The surface this binder covered was mostly nonpolar, a patch assembled from helices, strands and loops in which alanine, leucine and aromatic side chains sat close together. Charge was sparser there: a few acidic residues and an arginine. The target was a nuclear transport factor 2 family protein from Bacteroidota, and the sequence may be one domain of it. The binder was a minibinder of 63 residues. Its second helix lay along the nonpolar patch, and its third helix reached toward the charged side. Everything that follows was computed, structures and outcomes alike; none of these proteins was made or measured, so every statement about binding is a prediction.

The target's sequence: MWLNGRSSTAPSGTKNSMPWMPSWRKSTNLPKTKNSVYFSAKRQYMETRLMIEAVLDIFIGADERDWDRCLRAFAPTVHLDYTSMAGGQPADLPAAAIVDAWKGFLPRFKATHHQLGNFTVSVKGEEAIVFFYGTATHYFPAGTGGNVWTVVGTYDAKLIQQDGRWKVSMLRLNLKYQDGNLALPELAGAAAS

The binder we started from, and our first reference: MTDKERLEALAKEFDEKIKNAKNLPERSQIVSQASFRLMMEFGGTDLTKEVSELEKKFWRKIR

Here is the predicted structure of the unmutated complex.
Amino acid sequence: MWLNGRSSTAPSGTKNSMPWMPSWRKSTNLPKTKNSVYFSAKRQYMETRLMIEAVLDIFIGADERDWDRCLRAFAPTVHLDYTSMAGGQPADLPAAAIVDAWKGFLPRFKATHHQLGNFTVSVKGEEAIVFFYGTATHYFPAGTGGNVWTVVGTYDAKLIQQDGRWKVSMLRLNLKYQDGNLALPELAGAAAS
Amino acid sequence: MTDKERLEALAKEFDEKIKNAKNLPERSQIVSQASFRLMMEFGGTDLTKEVSELEKKFWRKIR
Repeated sequence: MWLNGRSSTAPSGTKNSMPWMPSWRKSTNLPKTKNSVYFSAKRQYMETRLMIEAVLDIFIGADERDWDRCLRAFAPTVHLDYTSMAGGQPADLPAAAIVDAWKGFLPRFKATHHQLGNFTVSVKGEEAIVFFYGTATHYFPAGTGGNVWTVVGTYDAKLIQQDGRWKVSMLRLNLKYQDGNLALPELAGAAAS
Repeated sequence: MTDKERLEALAKEFDEKIKNAKNLPERSQIVSQASFRLMMEFGGTDLTKEVSELEKKFWRKIR
């Protein structure tokens, strides 16, 4: 009963017949605009995940002291704007300088934990903006004033594509508040000296 | 400007801000800001000892 279930006798060769992809999906028989919309949406969904992963690599890398993971997620030059917390001015810095500053600071704590969430992605041309929430918890057994310092805010990151990978070229912290032992950075730093 | 000159300028800036703070909560926020700015601007430099001493000086203002 060949009419049942296999009515397509494609006259063209099956040069792209793969086990996981029917040949009709590889064919040019489908309308180009419909196929283009489907592949563009699937491609954008996958690219969005990769953009979020680049942001995650920065903060997971820092918290795990995996500085190569952190550094690889940055573009070579980064517009850094932590002025909502630090004051001063935004700066365009080599990624290595940002990572070196973090490497000189974060390991003074026994643990650091950046919990990120509420990601949104806005793609504009070949760039994207990733907005997200961040809660940074710093732990050090200080003996006075409490053992935890928490920084709460939101972030904006700009993503660009370099060498087939999404890289963070701008990172802005928008501080909402700090809580806990505000002296913890000094107490942790003093114990290391 | 050299890194040492930038550090001295930052020290002067925050000495004035701390002196002019209106209450302990404001002074604590200014000192916290100074500590974080020292990290951001000097954390990877060869001025680690000078930065640590300046950070300790600022935090003593709120003990």

In that starting design, the binder's F36 and M40 sat against Y82 of the target, with F36 also covering M85 and A86. Q33 and R37 rested on A86 as well, and M39 met F105. From the third helix, E55 formed a salt bridge with the target's R108, while W59 covered L182, A183 and E186. Each variant below was compared with the best design up to that point.

The first variant carried the substitution G to D at position 43, in the loop after the second helix. The glycine had only grazed the target, near D100, A101 and G104. In the presence of this aspartate, binding to the target was predicted to be greatly diminished, and the reference stayed in place. The model gave no trustworthy placement for D43, so its contacts can't be read. A likely reason is that a charged side chain had to fit where glycine had none, with the target's own acidic D100 nearby.

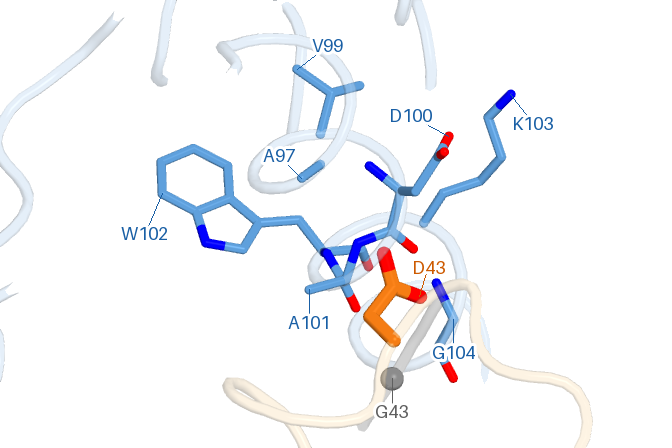
G43D laid onto the earlier design's pose, with the old side chain in gray, the new one in orange and target residues in blue, including D100, A101 and G104. Dashes in these pictures mark polar contacts in a single prediction; the discussion ignores those that don't recur across predictions.

Next came R to T at position 37, on the second helix. In the reference, the arginine lay against the target's A86. The binder carrying threonine underperformed the reference by a wide margin in predicted binding, so arginine was kept. T37 had no reliable pose either. The change removed both length and positive charge, and that loss probably mattered.

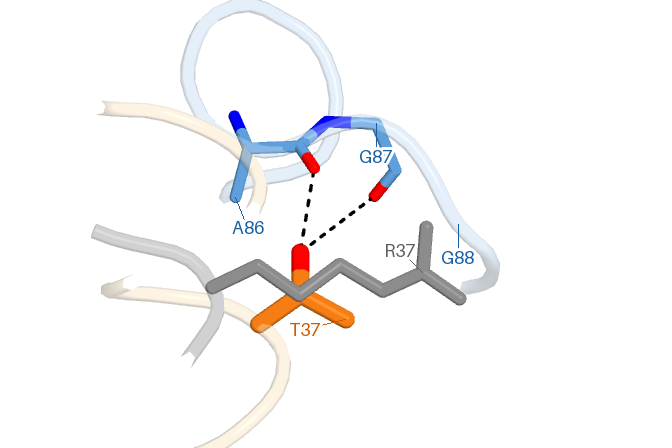
R37T beside the target's A86, G87 and G88.

The same position was then given a different side chain, R to L at position 37. Again the residue being replaced was the arginine resting on A86. Of the two, the reference was by far the better predicted binder, and it went forward unchanged. The position of L37 could not be modeled with confidence. Leucine is nonpolar and might have seemed at home beside an alanine, so the result suggests that the arginine's charge counted for something here.

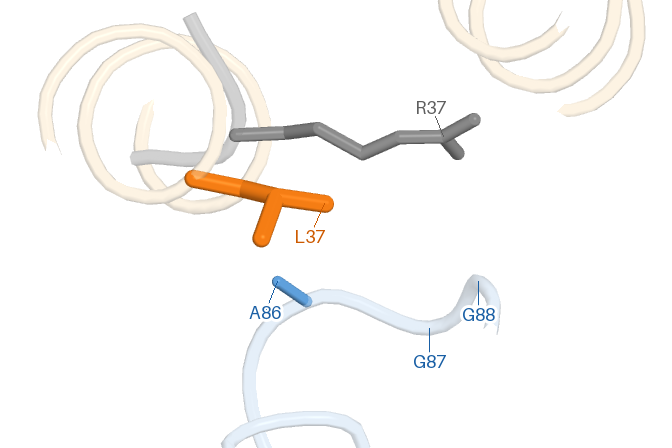
R37L beside the target's A86, G87 and G88.

On the third helix, the next substitution was K to E at position 56. The lysine had made only light contact with the target's E186 and S193. When the glutamate was modeled, the complex with the target was predicted to be destabilized, and the lysine remained. No dependable contacts came out for E56. The simplest inference is charge: lysine is positive and suits a neighbor like E186, whereas glutamate would be repelled by it.

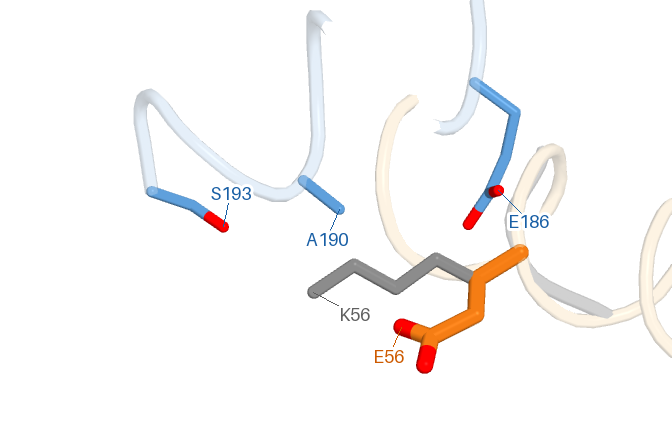
K56E laid onto the earlier design's pose, near the target's E186, A190 and S193.

The fifth variant combined two substitutions, M to F at position 40 and E to Q at position 55. M40 had covered L80 and Y82 of the target; E55 had held the salt bridge with R108 and also touched E186. Carrying both, the complex appeared less stable than the reference in the prediction, and neither change was kept. Neither new residue was placed reliably. Glutamine has no charge to offer R108, and phenylalanine is bulkier than methionine, but with the two made together we could not say which did the harm.

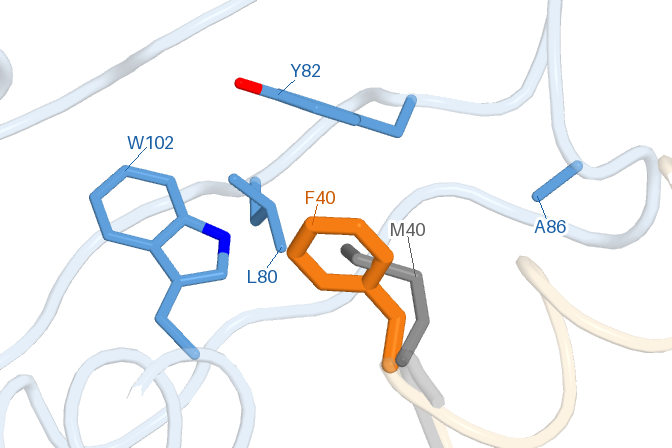
M40F, from the variant that also carried E55Q, near the target's L80, Y82, A86 and W102.

Then W to R at position 59, also on the third helix. The tryptophan had spread over the target's L182, A183 and E186. In the presence of arginine, binding to the target was predicted to be diminished, and the tryptophan stayed. The model was unsure where R59 went. Arginine could in principle have been drawn to E186, but it gives up the broad aromatic surface that had covered L182 and A183, and that seems the likelier cost.

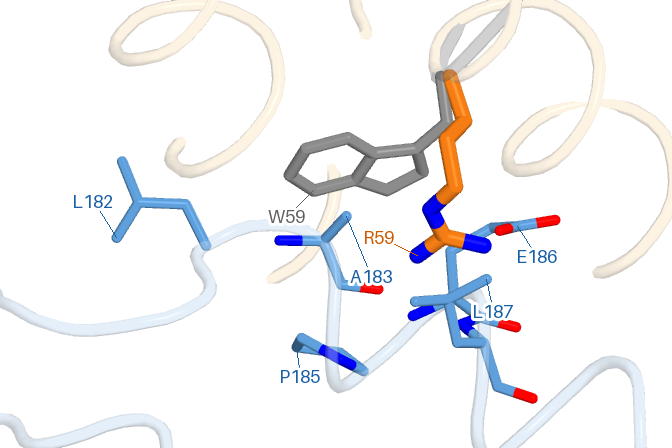
W59R laid onto the earlier design's pose, near the target's L182, A183, P185, E186 and L187.

Another pair followed: M to W at position 39 and G to L at position 43. M39 had met the target's F105, and G43 had brushed D100, A101 and G104. This double variant fell far short of the reference in predicted binding, and the reference was retained. Neither side chain had a pose we could trust. Both substitutions added bulk, which may have been too much for the space available, though the pair can't be separated.

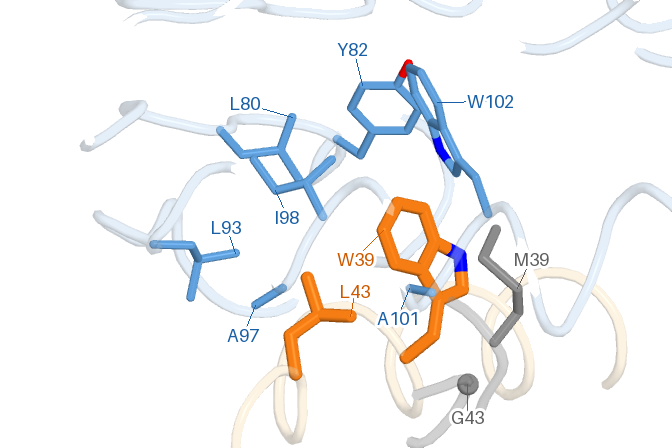
M39W and G43L together, near the target's L80, Y82, L93, A97, I98, A101 and W102.

We went back to the second helix for S to N at position 32. The serine had made only slight contact with Q178 of the target. Of the two, the variant was the better predicted binder, and by a large margin, so it became the new reference. N32 lay against L182 and its side chain hydrogen-bonded to that residue's backbone. Elsewhere, the side chain of R37 gained a hydrogen bond to the backbone of A86. Asparagine is longer than serine and still polar, which probably let it reach a partner that serine had missed.

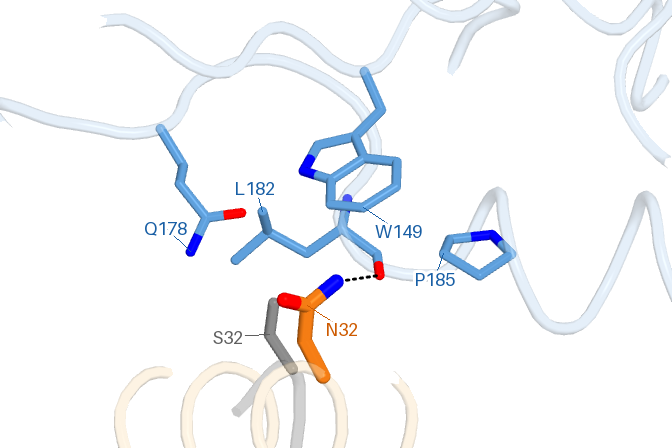
S32N near the target's W149, Q178, L182 and P185.

On that new reference, the substitution was S to T at position 35. The serine had touched the target's P185, and only lightly. When threonine was modeled, the complex was predicted to be essentially unaffected, and serine was kept. T35 made equally light contact, now with F105 and R108 as well as P185. One extra methyl group at the edge of the contact apparently added little.

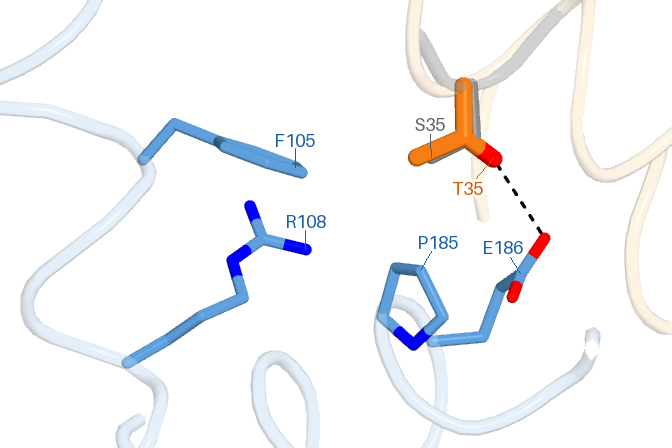
S35T near the target's F105, R108, P185 and E186.

One turn of helix took us to F to M at position 36. The phenylalanine had covered Y82, M85 and A86 of the target. Carrying methionine, the complex appeared less stable than the reference in the prediction, and phenylalanine stayed. M36 kept M85 and A86 and picked up F105, W149 and P185, but it gave up Y82, and R37 lost its hydrogen bond to the backbone of A86. More neighbors did not mean better predicted binding; the loss of an aromatic ring beside Y82 may be part of the reason.

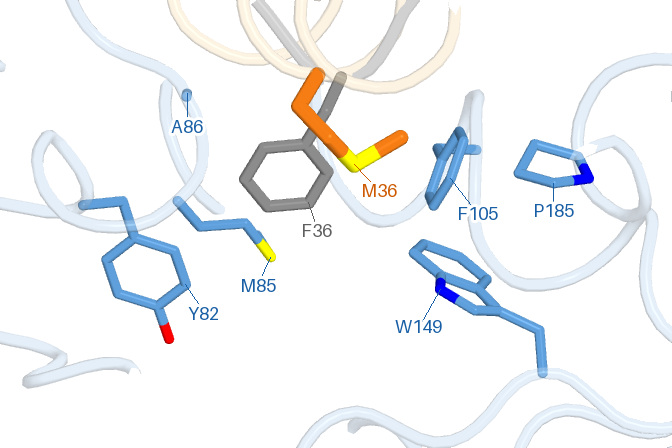
F36M near the target's Y82, M85, A86, F105, W149 and P185.

The next variant carried F to D at position 14, on the first helix, together with E to K at position 55. F14 had lightly touched the target's A86, and E55 held its salt bridge with R108. In the presence of both substitutions, binding to the target was predicted to be greatly diminished, and the reference did not change. No reliable contacts emerged for D14 or K55. Lysine would set positive charge against positive charge at R108, a plausible source of trouble, but F14D came along with it and the blame can't be divided.

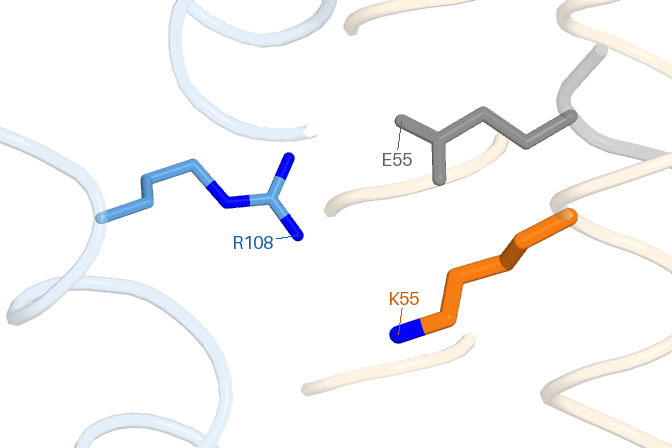
E55K, from the variant that also carried F14D, facing the target's R108.

R to T at position 37 was then tried again, this time on the reference carrying N32. There the arginine did more than before: it hydrogen-bonded through its side chain to the backbone of A86 and lay against A86 and G87. The threonine variant trailed the reference by a wide margin in predicted binding, and arginine was kept. T37 once more had no dependable pose. Threonine is much shorter and carries no charge, so it probably could not replace those contacts.

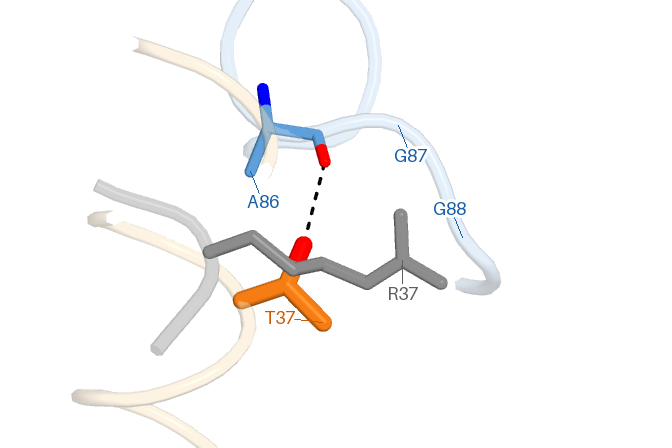
R37T on the newer reference, beside the target's A86, G87 and G88.

R to D at position 37 came next, replacing the same arginine with its hydrogen bond to A86 and its contact with G87. Of the two, the reference was much the better predicted binder, and it carried on. D37 could not be placed with confidence. Threonine, leucine and aspartate have little in common except that none is positively charged, which again points to arginine's charge as the feature that was missed.

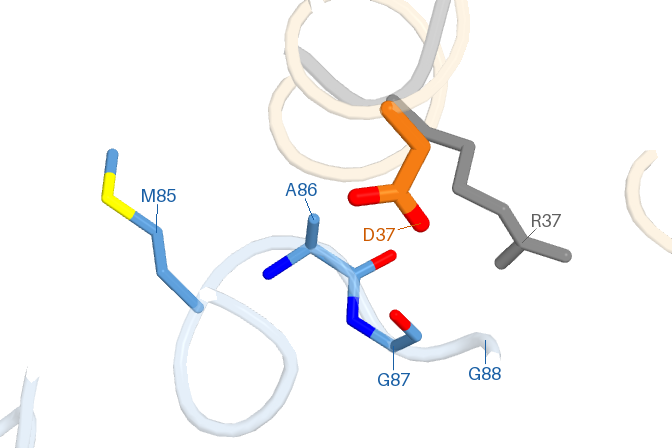
R37D laid onto the earlier design's pose, near the target's M85, A86, G87 and G88.

Away from the interface, the substitution was L to I at position 10, on the first helix. The leucine had no steady contact with the target. When isoleucine was modeled, the complex with the target was predicted to be stabilized, and this variant became the reference. I10 did not touch the target either, and the salt bridge between E55 and the target's R108 was no longer seen. The contacts do not explain the gain.

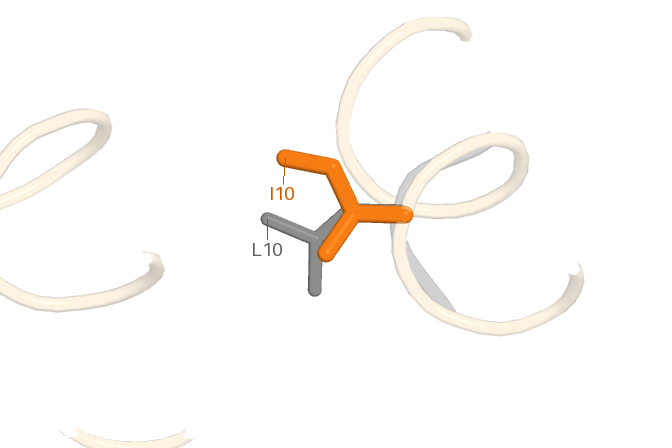
L10I, with no target residue close enough to be drawn.

With I10 in place, we looked at S to T at position 28, at the start of the second helix's contact with the target. The serine had just reached L182. Carrying threonine, the complex appeared more stable than the reference in the prediction, and T28 was taken forward. It now sat firmly against L182, neighboring Q29 did the same, and the salt bridge from E55 to R108 returned. The added methyl group probably gave the nonpolar L182 more to rest on.

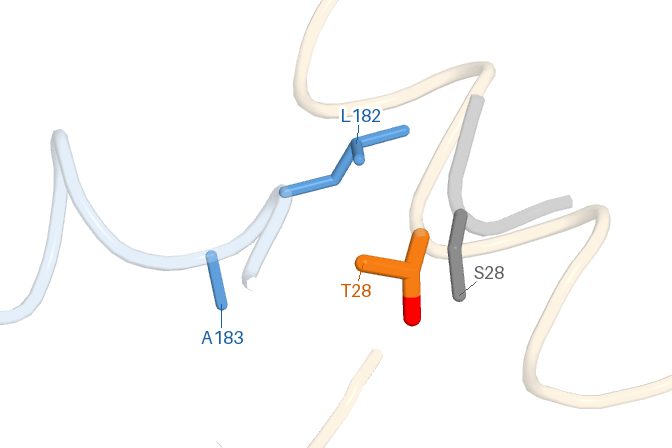
S28T near the target's L182 and A183.

In the loop, the next substitution was G to S at position 44. The glycine had lightly touched D100 and A101 of the target. In the presence of serine, binding to the target was predicted to be about unchanged, and glycine was kept. S44 settled against A97, while the salt bridge between E55 and R108 disappeared. A contact gained and a contact lost may have roughly cancelled.

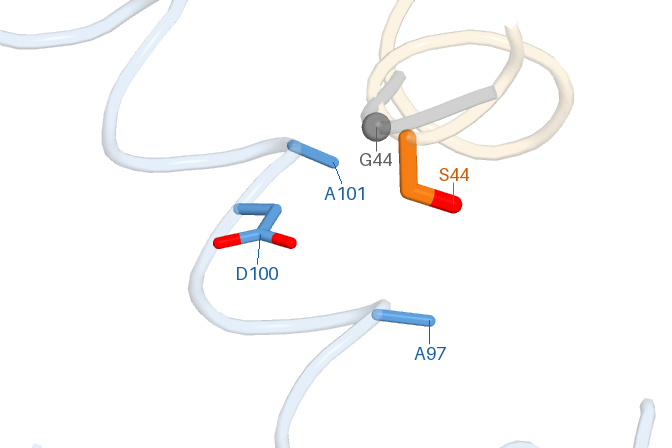
G44S near the target's A97, D100 and A101.

S to T at position 35 was then repeated on the current reference, in which the serine had no steady contact with the target. The threonine variant matched the reference in predicted binding, and the reference was left alone. T35 touched F105, R108 and P185, all lightly. As before, such slight contacts seem to have been worth little by themselves.

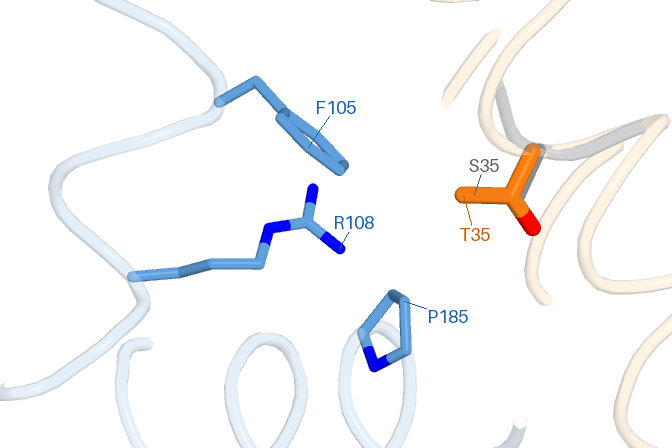
S35T on the newer reference, near the target's F105, R108 and P185.

The same S to T at position 35 was next combined with M to V at position 40. Serine again had no steady contact, while M40 covered the target's L80 and Y82. Of the two, the variant was the better predicted binder, and it replaced the reference. T35 lightly touched F105 and P185; V40 kept Y82 but let go of L80; and T28 added A183 to its contacts. Since S35T alone had just made no difference on this same background, the gain points to M40V or to the pair acting together. A smaller nonpolar side chain may have fitted better beside Y82, but M40V was never modeled alone.

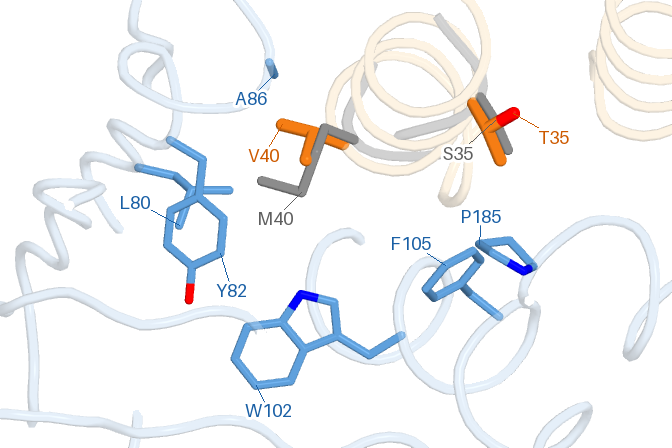
M40V and S35T together, near the target's L80, Y82, A86, W102, F105 and P185.

That variant was the best of the whole series. It carried L10I, S28T, S32N, S35T and M40V, and it was predicted to bind far better than the starting design.

The best design: MTDKERLEAIAKEFDEKIKNAKNLPERTQIVNQATFRLMVEFGGTDLTKEVSELEKKFWRKIR

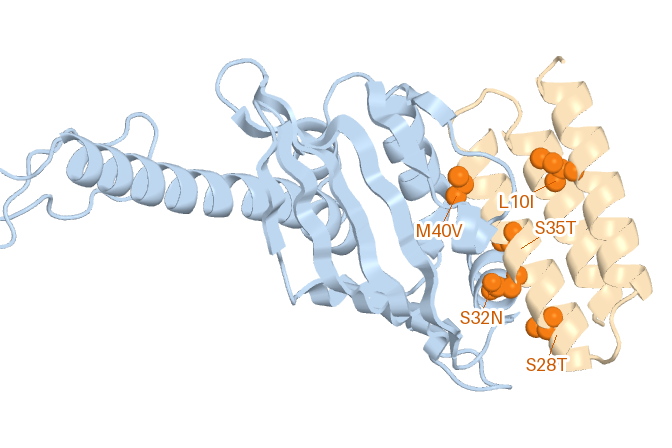
The whole final complex, with the target in pale blue, the binder in pale orange and the side chains that differ from the start as orange spheres.

So what did this target want from a binder? The predictions favored a second helix that carried most of the interface. At position 37 they favored arginine, long and positively charged, against A86 and G87; threonine, leucine and aspartate all fell far behind. At 36 they favored an aromatic ring over methionine beside Y82, M85 and A86. At 32 they favored asparagine, polar and long enough to hydrogen-bond to the backbone of L182, and at 28 threonine, whose methyl group met that same leucine. Position 40 called for a nonpolar side chain, perhaps a compact one, though valine and phenylalanine were each tried only alongside another change.

On the third helix, the predictions favored a broad aromatic at 59 over L182, A183 and E186, and a positive charge at 56 near E186. Glutamate at 55 suited R108, but its salt bridge came and went even as predicted binding improved, and its replacements were never tested alone, so its weight remains uncertain. Position 35 tolerated serine or threonine, and 44 tolerated glycine or serine.

What the predictions advised against was acidic charge near D100 or E186, loss of the arginine at 37, and a side chain at 43, where aspartate failed alone and leucine failed together with M39W. The gain from isoleucine at 10, far from any target contact, was a reminder that the visible interface did not account for everything.